# Binding an exposed strand of adenylosuccinate synthetase

An exposed β-strand poses a double chemical problem. Its backbone amides and carbonyls need hydrogen-bond partners in place of water, while the side chains around it need a complementary surface. The site studied here, on adenylosuccinate synthetase from Planctomycetota, mixes such a strand with nonpolar and charged neighbours.

Target sequence: MGQYIRDKGNEYGTTTGRPRRCGWFDAVVVSYAVKIGSIDEIVLLHLDTMSGLKEIQVCNAYEIDGKETTFFPSNIIRLAKARCVYETVPGWDEDITEAKNFDELPVNAKNYVKLIEKLIGRPIRMVGVGPKRTQTIYR

Starting minibinder, 77 residues: QRRFLFIMQWLNDDDEDDDDDDDDGPPKTFTPAFVVVEPGDVDDEEAARELHARLRAAGFSEEQIEEIIEIVRERLQ

Structure prediction before any mutation:
Amino acid sequence: MGQYIRDKGNEYGTTTGRPRRCGWFDAVVVSYAVKIGSIDEIVLLHLDTMSGLKEIQVCNAYEIDGKETTFFPSNIIRLAKARCVYETVPGWDEDITEAKNFDELPVNAKNYVKLIEKLIGRPIRMVGVGPKRTQTIYR
Amino acid sequence: QRRFLFIMQWLNDDDEDDDDDDDDGPPKTFTPAFVVVEPGDVDDEEAARELHARLRAAGFSEEQIEEIIEIVRERLQ
């Protein structure tokens, strides 16, 4: 769905070999996917890649034709016009790859995960904190 | 049967007009790689191949795909 559209855009961007591509979490499309997919559990991987950021943004709405909406657009024309509306939260500097449980995460990392849960309406039961399979926190 | 949504949180360089390669500043666009997975997606070789293909299409690397498949197996086992 939204991933497919963004993947096409990313394909063109990654072939240049120079720019780095970074993305903030889009709660509008994920909330939609959760609803239409009847999702029971969320697994959020690679939280460790965010260590060192001063601020983290989360897209909590789209602006289309001057109006905000928390609902994913019904057609591709409206989606193409959508701009993310961001909510900013503080980041963390700590290396989290050795965290064994949720309480060991920096408070700002915990709050980021909780914000995502709030926005998408489903609990995040597993949090990946590193590239290895064993670097997964269960909640 | 339980349905999982795997969401990749990562940072990629933006193809933007920023000329500072050392600046790991926050991206302006987000492309979440997410895929819906069911326990039955690892029940046999054919199901696992189809899951692998879906994960590849969503942009997951081979290492990430192996990670997801093992997580699904562990929660089912």

The binder's first strand pairs with target residues Glu41 to Leu45, and its second strand and third helix touch the surface nearby. Each mutant is made from the working design, the best so far, and compared with it. Replacements are always in the binder. All structures and binding effects here are computed, and none has been measured.

## 1. p.Leu5Pro

This replacement is expected to hurt badly. Leu5, in the first strand, rests against target Ile39 and Ile42 and forms backbone hydrogen bonds with target Glu41 and Val43. The mutant cannot be placed reliably. Proline has no amide hydrogen to donate, so it probably disrupts the pairing.

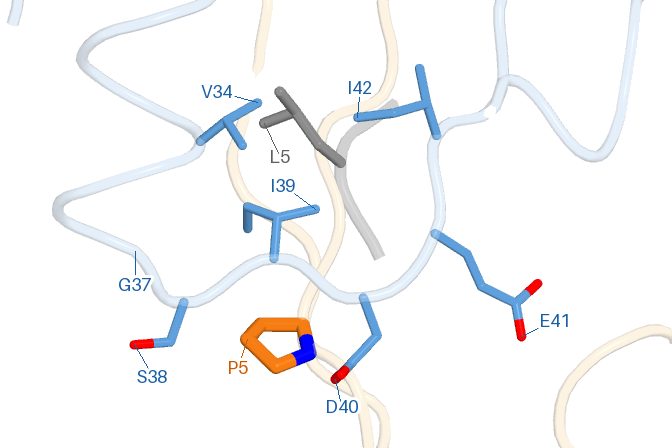
p.Leu5Pro laid onto the earlier pose near target Ile39, Glu41 and Ile42, with the old side chain gray, the new one orange and target residues blue. Throughout, dashed lines are the polar contacts of just the one model drawn; the text counts only contacts that most of the models share.

## 2. p.Glu67Trp

Little change is expected. Glu67, in the third helix, only grazes the target, whereas tryptophan lies against target Leu45, His46 and Pro131 to Arg133 in a shifted pose. The added contact brings no evident gain, so the working design stays.

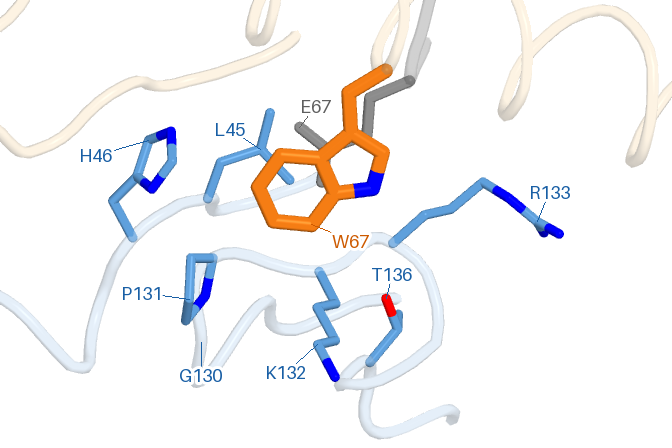
p.Glu67Trp beside target Leu45, His46, Pro131 and Arg133.

## 3. p.Leu5Lys/p.Asp15Asn

Together these are expected to hurt, and the binding mode becomes uncertain. Loop residue Asp15 only brushes target Arg21, while Leu5 sits against two target isoleucines. A charge in that nonpolar spot is the likelier problem, though neither replacement is tested alone.

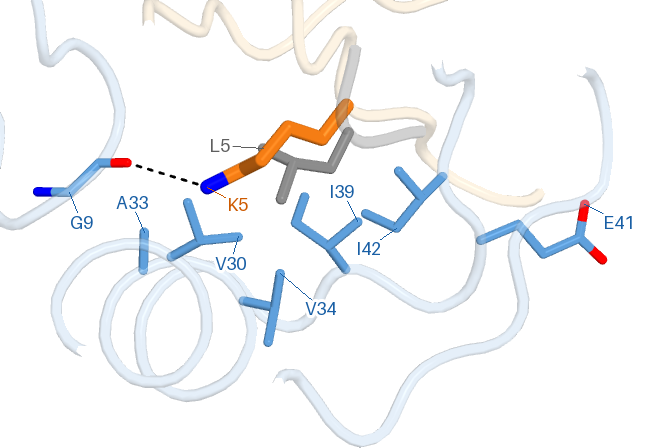
p.Leu5Lys near target Val34, Ile39 and Ile42.

## 4. p.Asp15Pro

This mutant is expected neither to help nor to hurt, and is not kept. The pose shifts, and proline gives up the faint contact with target Arg21, which apparently matters little.

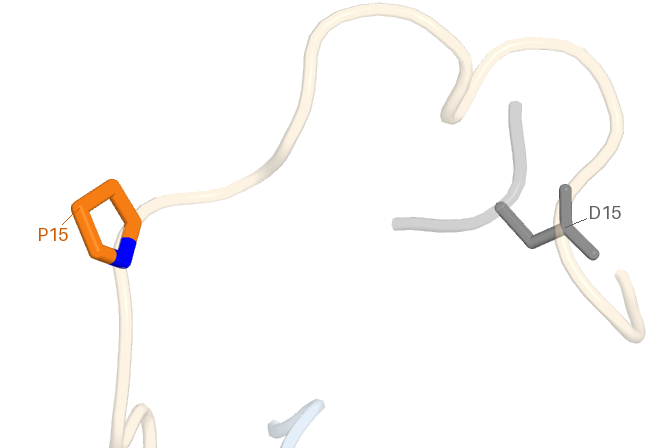
p.Asp15Pro, with the old binder laid onto the new pose and no target residue close enough to draw.

## 5. p.Arg3Tyr/p.Val36Met

The expected effect is about neutral. In the first strand, Tyr3 preserves the backbone bonds to target Asp40 and Glu41 but loses arginine's hydrogen bond to target Gly37 and its contact with Ser38. In the second strand, Met36 reaches target Gly37 as well as Ile39. The pose shifts, and binder Ile7 leaves target Ile42. Gains and losses may cancel, and neither replacement is kept.

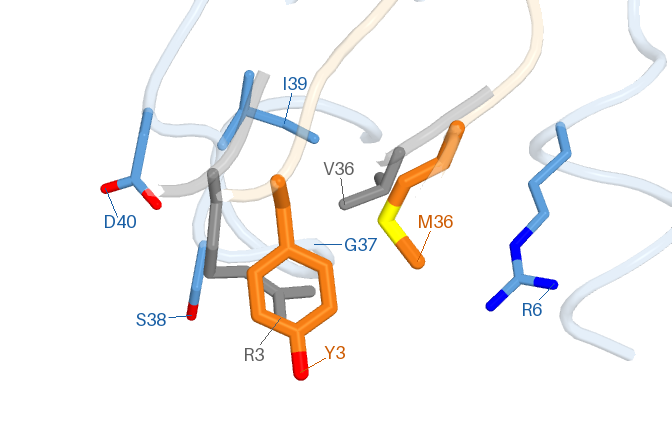
p.Arg3Tyr/p.Val36Met around target Gly37, Ser38, Ile39 and Asp40.

## 6. p.Arg2Val/p.Pro27Ser

No real difference is expected, so the working design stands. Val2 replaces a salt bridge to target Glu41 with simple packing, and Ser27 gives up proline's contact with target Trp24. As the pose shifts, binder Phe30 picks up target Thr49 and Leu53, which may offset those losses.

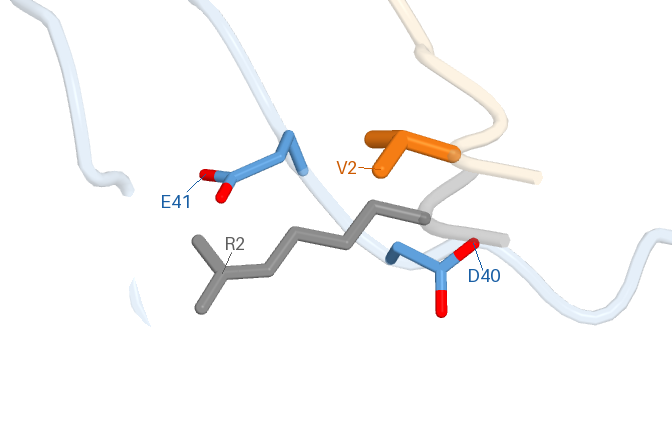
p.Arg2Val next to target Asp40 and Glu41.

## 7. p.Ala33Ile/p.Ile68Gln

This pair is expected to hurt, and yields no dependable model of the complex. Ala33, in the second strand, has no lasting target contact, and Ile68, in the third helix, only skims target Leu45. These contacts do not explain the result, though a disturbed binder fold might.

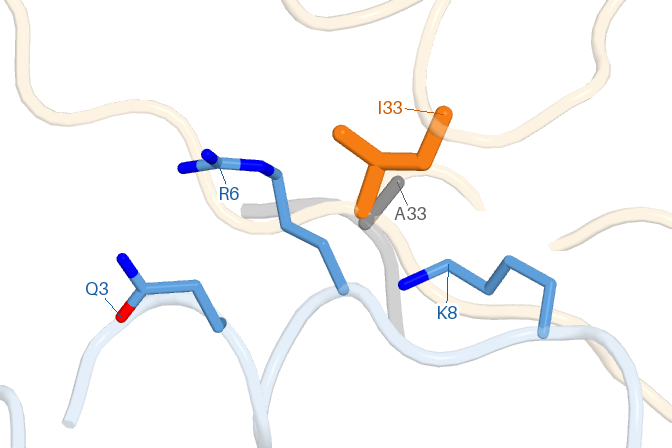
p.Ala33Ile with target Gln3, Arg6 and Lys8.

## 8. p.Phe4Glu/p.Glu63Asn

The two replacements are expected to hurt, leaving the binder's position unresolved. Phe4, in the first strand, leans on target Glu41, while Glu63, in the third helix, makes no consistent contact. Losing the aromatic ring could weaken packing, and glutamate could repel target Glu41, but the effects cannot be separated.

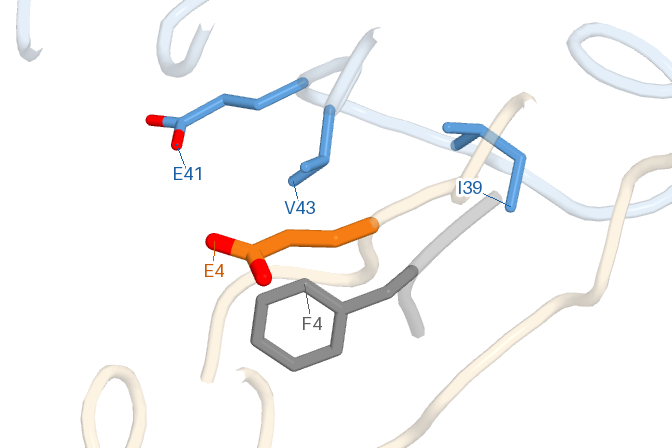
p.Phe4Glu near target Ile39, Glu41 and Val43.

## 9. p.Leu5Tyr/p.Ala33Phe

This mutant is expected to hurt binding and has no convincing pose. Tyrosine may be too bulky for leucine's place against target Ile39 and Ile42. However, binder Ala33, though not in steady contact with the target, is again enlarged and may share the blame.

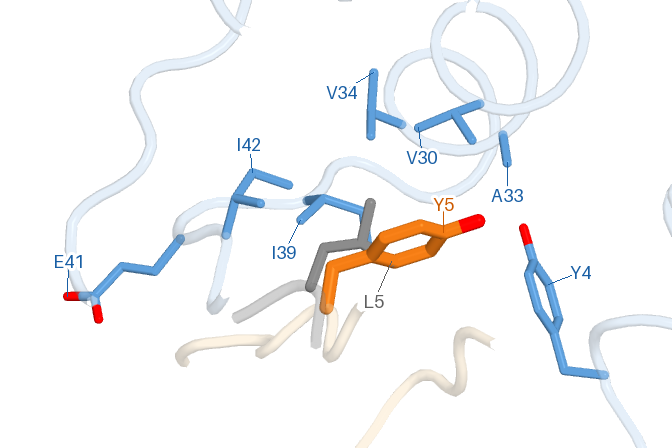
p.Leu5Tyr among target Val30, Val34, Ile39 and Ile42.

## 10. p.Asp21Asn

Removing this charge is expected to make little difference, and the replacement is not retained. The pose moves, but neither side chain at this loop position holds a contact with the target.

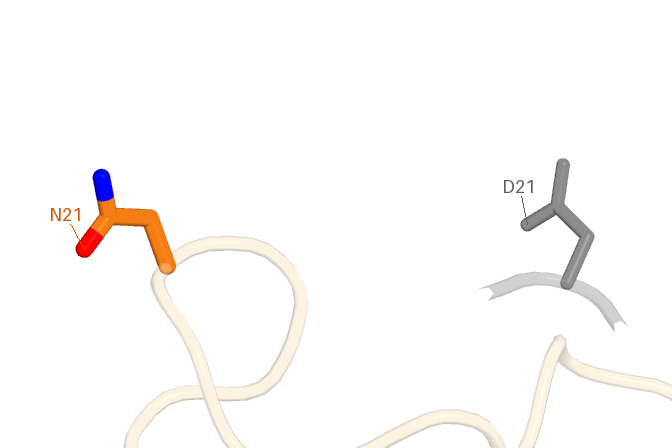
p.Asp21Asn, with the old binder laid onto the new pose and no target residue within drawing range.

## 11. p.Phe4His/p.Glu74Leu

The combination is expected to hurt, and its placement is unreliable. Histidine is smaller and more polar than the phenylalanine lying on target Glu41. In the third helix, leucine cannot reproduce Glu74's salt bridge to target Arg133. Either loss could matter.

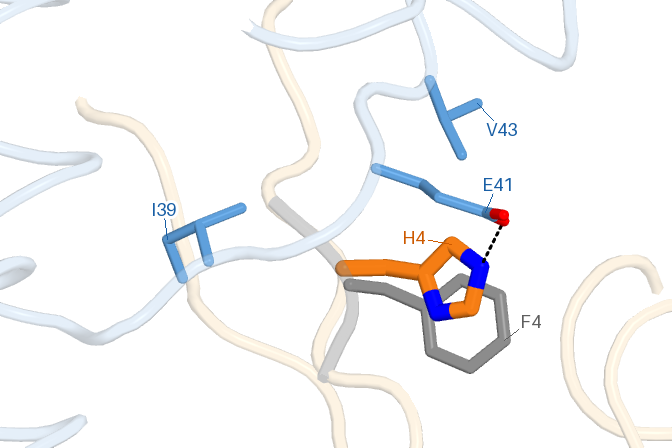
p.Phe4His alongside target Ile39, Glu41 and Val43.

## 12. p.Phe30Pro/p.Val36Thr

These replacements are expected to help, and the mutant becomes the working design. Loop residue Phe30 covers target Gly23, Trp24 and Phe25, whereas proline only grazes target Gly23, Trp24 and Thr49 in a shifted pose. Thr36 keeps valine's contact with target Ile39. The contacts do not account for the gain. Proline may stiffen the loop usefully, but its contribution is not isolated.

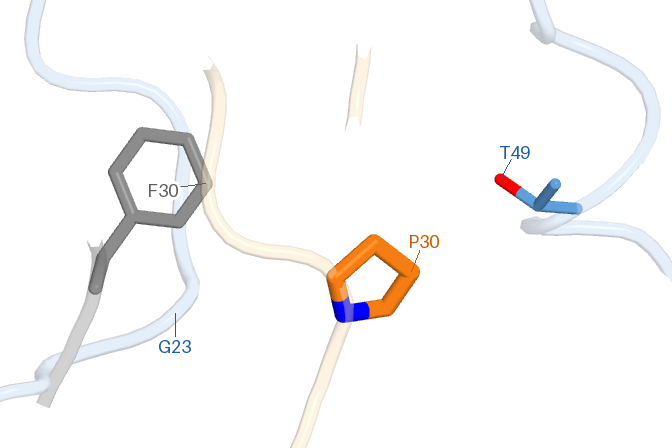
p.Phe30Pro near target Gly23 and Thr49, with the old binder laid onto the new pose.

## 13. p.Pro30Gln/p.Glu67Gln

Binding is expected to stay much the same, and the working design is unchanged. Gln30, like proline, touches the target only lightly. Glu67 by now hydrogen-bonds to target His46, and Gln67 trades this for a bond to the backbone of target Gly130 and packing against Leu45. Other contacts come and go as the pose shifts. Proline therefore does not appear essential at position 30.

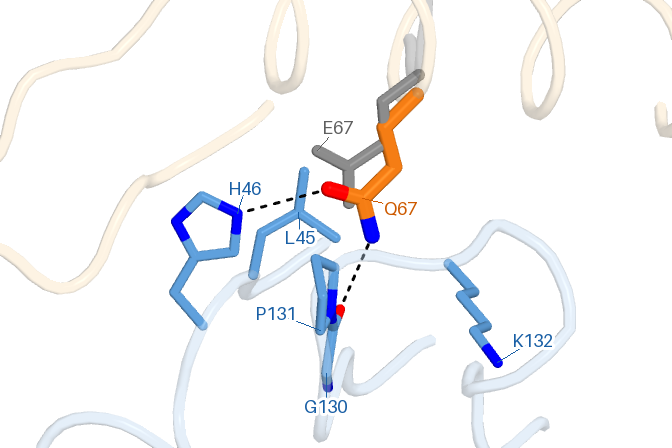
p.Glu67Gln beside target Leu45, His46 and Gly130.

## 14. p.Phe6Tyr/p.Phe34Ala

This pair is expected to hurt severely, and no credible pose remains. Phe6, in the first strand, lies on target Val43 and Leu45, while Phe34, in the second, meets target Tyr12, Val30 and Ala33. Adding a hydroxyl to one ring and removing the other could each spoil nonpolar packing.

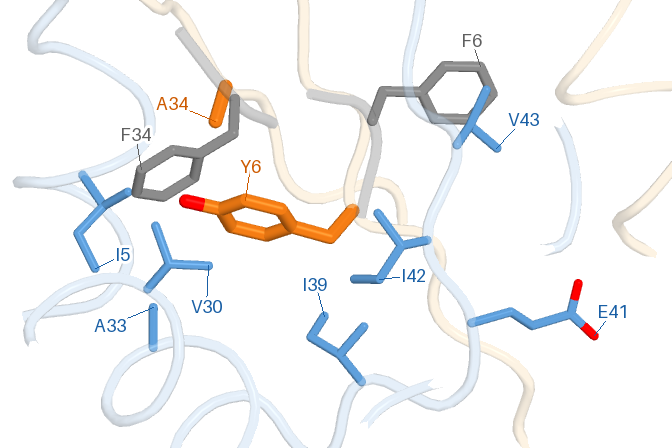
p.Phe6Tyr/p.Phe34Ala with target Val30, Ala33 and Val43.

## 15. p.Pro32Met

On its own, this replacement is expected to help, and it joins the working design. Pro32, in the second strand, touches only target Phe25, while methionine also reaches target Tyr12 and Val30. Its flexible, nonpolar side chain probably fills this patch better, and its backbone may suit a strand better. Elsewhere, binder Val35 gains a contact with target Glu11, and binder Ile71 loses one with target Met126.

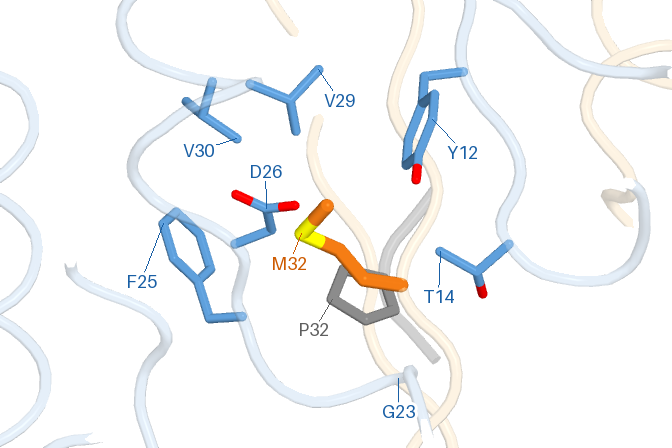
p.Pro32Met among target Tyr12, Phe25 and Val30.

## 16. p.Arg3Met/p.Ile7Glu

These are expected to hurt greatly. The pose shifts, although both positions keep their backbone bonds. Met3 loses the same contacts that Tyr3 lost in the neutral mutant 5, so suspicion falls on Glu7. It sits where isoleucine did, against target Phe25 and Leu44, and burying a carboxylate there is probably costly.

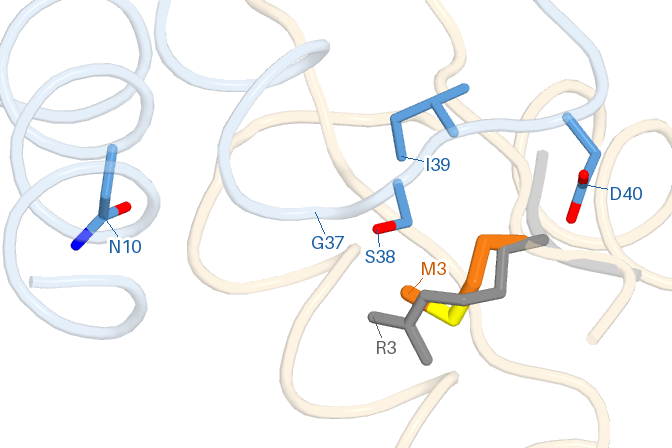
p.Arg3Met near target Gly37, Ser38, Ile39 and Asp40.

## 17. p.Leu5Pro

In the current working design, this replacement is again expected to hurt badly. Leu5 still touches target Ile39 and pairs with target Glu41 and Val43, and with proline the binder has no well-defined position. The improvements elsewhere apparently cannot make up for an interrupted strand.

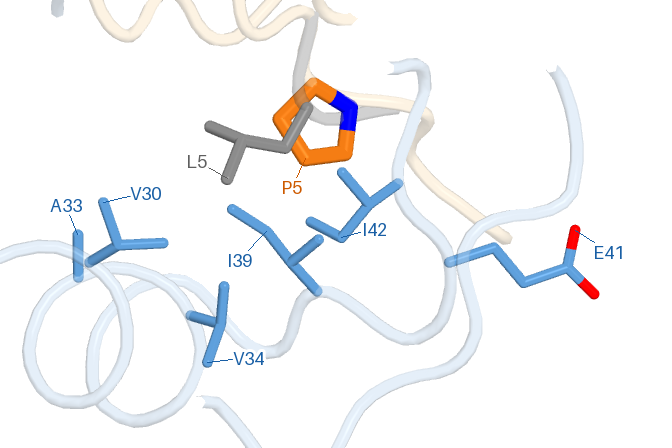
p.Leu5Pro near target Ile39, Glu41 and Ile42.

## 18. p.Asp15Pro/p.Ile68Val

This mutant is expected to help and becomes the working design. Position 15 has no stable target contact before or after, and Val68 skims target Leu45 just as isoleucine does. Binder Val35 and Arg54 both lose target Glu11, so the contacts offer no explanation. The neutrality of p.Asp15Pro in mutant 4 hints at a role for valine, but the background has since changed.

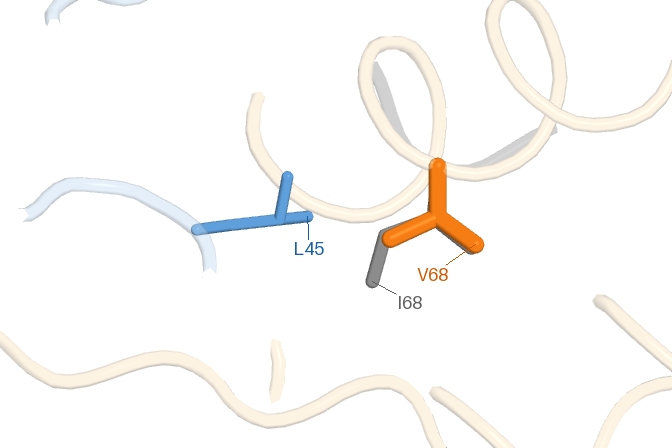
p.Ile68Val next to target Leu45.

## The resulting design

Mutant 18 is the best overall, carrying p.Asp15Pro/p.Phe30Pro/p.Pro32Met/p.Val36Thr/p.Ile68Val. It is predicted to bind far better than the starting design, with a confidently modelled interface.

Final sequence: QRRFLFIMQWLNDDPEDDDDDDDDGPPKTPTMAFVTVEPGDVDDEEAARELHARLRAAGFSEEQIEEVIEIVRERLQ

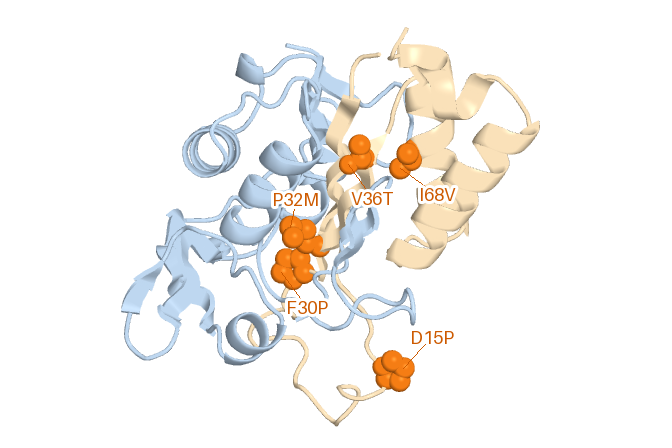
The final complex, with the target pale blue, the binder pale orange and side chains that differ from the start as orange spheres.

## What this target wants from a binder

The predictions favor an unbroken first strand, with binder positions 3, 5 and 7 pairing along target Asp40 to Leu45. Its central side chains are best kept nonpolar: Phe4 against target Glu41, Leu5 against Ile39, Phe6 against Val43 and Leu45, and Ile7 against Phe25 and Leu44. In the second strand, they favor Met32 and Phe34 covering target Phe25, Val29, Val30 and Ala33.

Polar contacts complete the model, with binder Arg2 meeting target Glu41, Gln9 meeting target Tyr112, and Glu67 meeting target His46. Positions 2 and 67 nevertheless tolerate other side chains, and extra bulk at 67 earns nothing.

The clearest thing to avoid is proline at position 5. On the weaker evidence of paired replacements, the predictions also disfavor charge at 5 or 7, tyrosine at 5, polar residues at 4 or 6, bulk at 33, and loss of the ring at 34.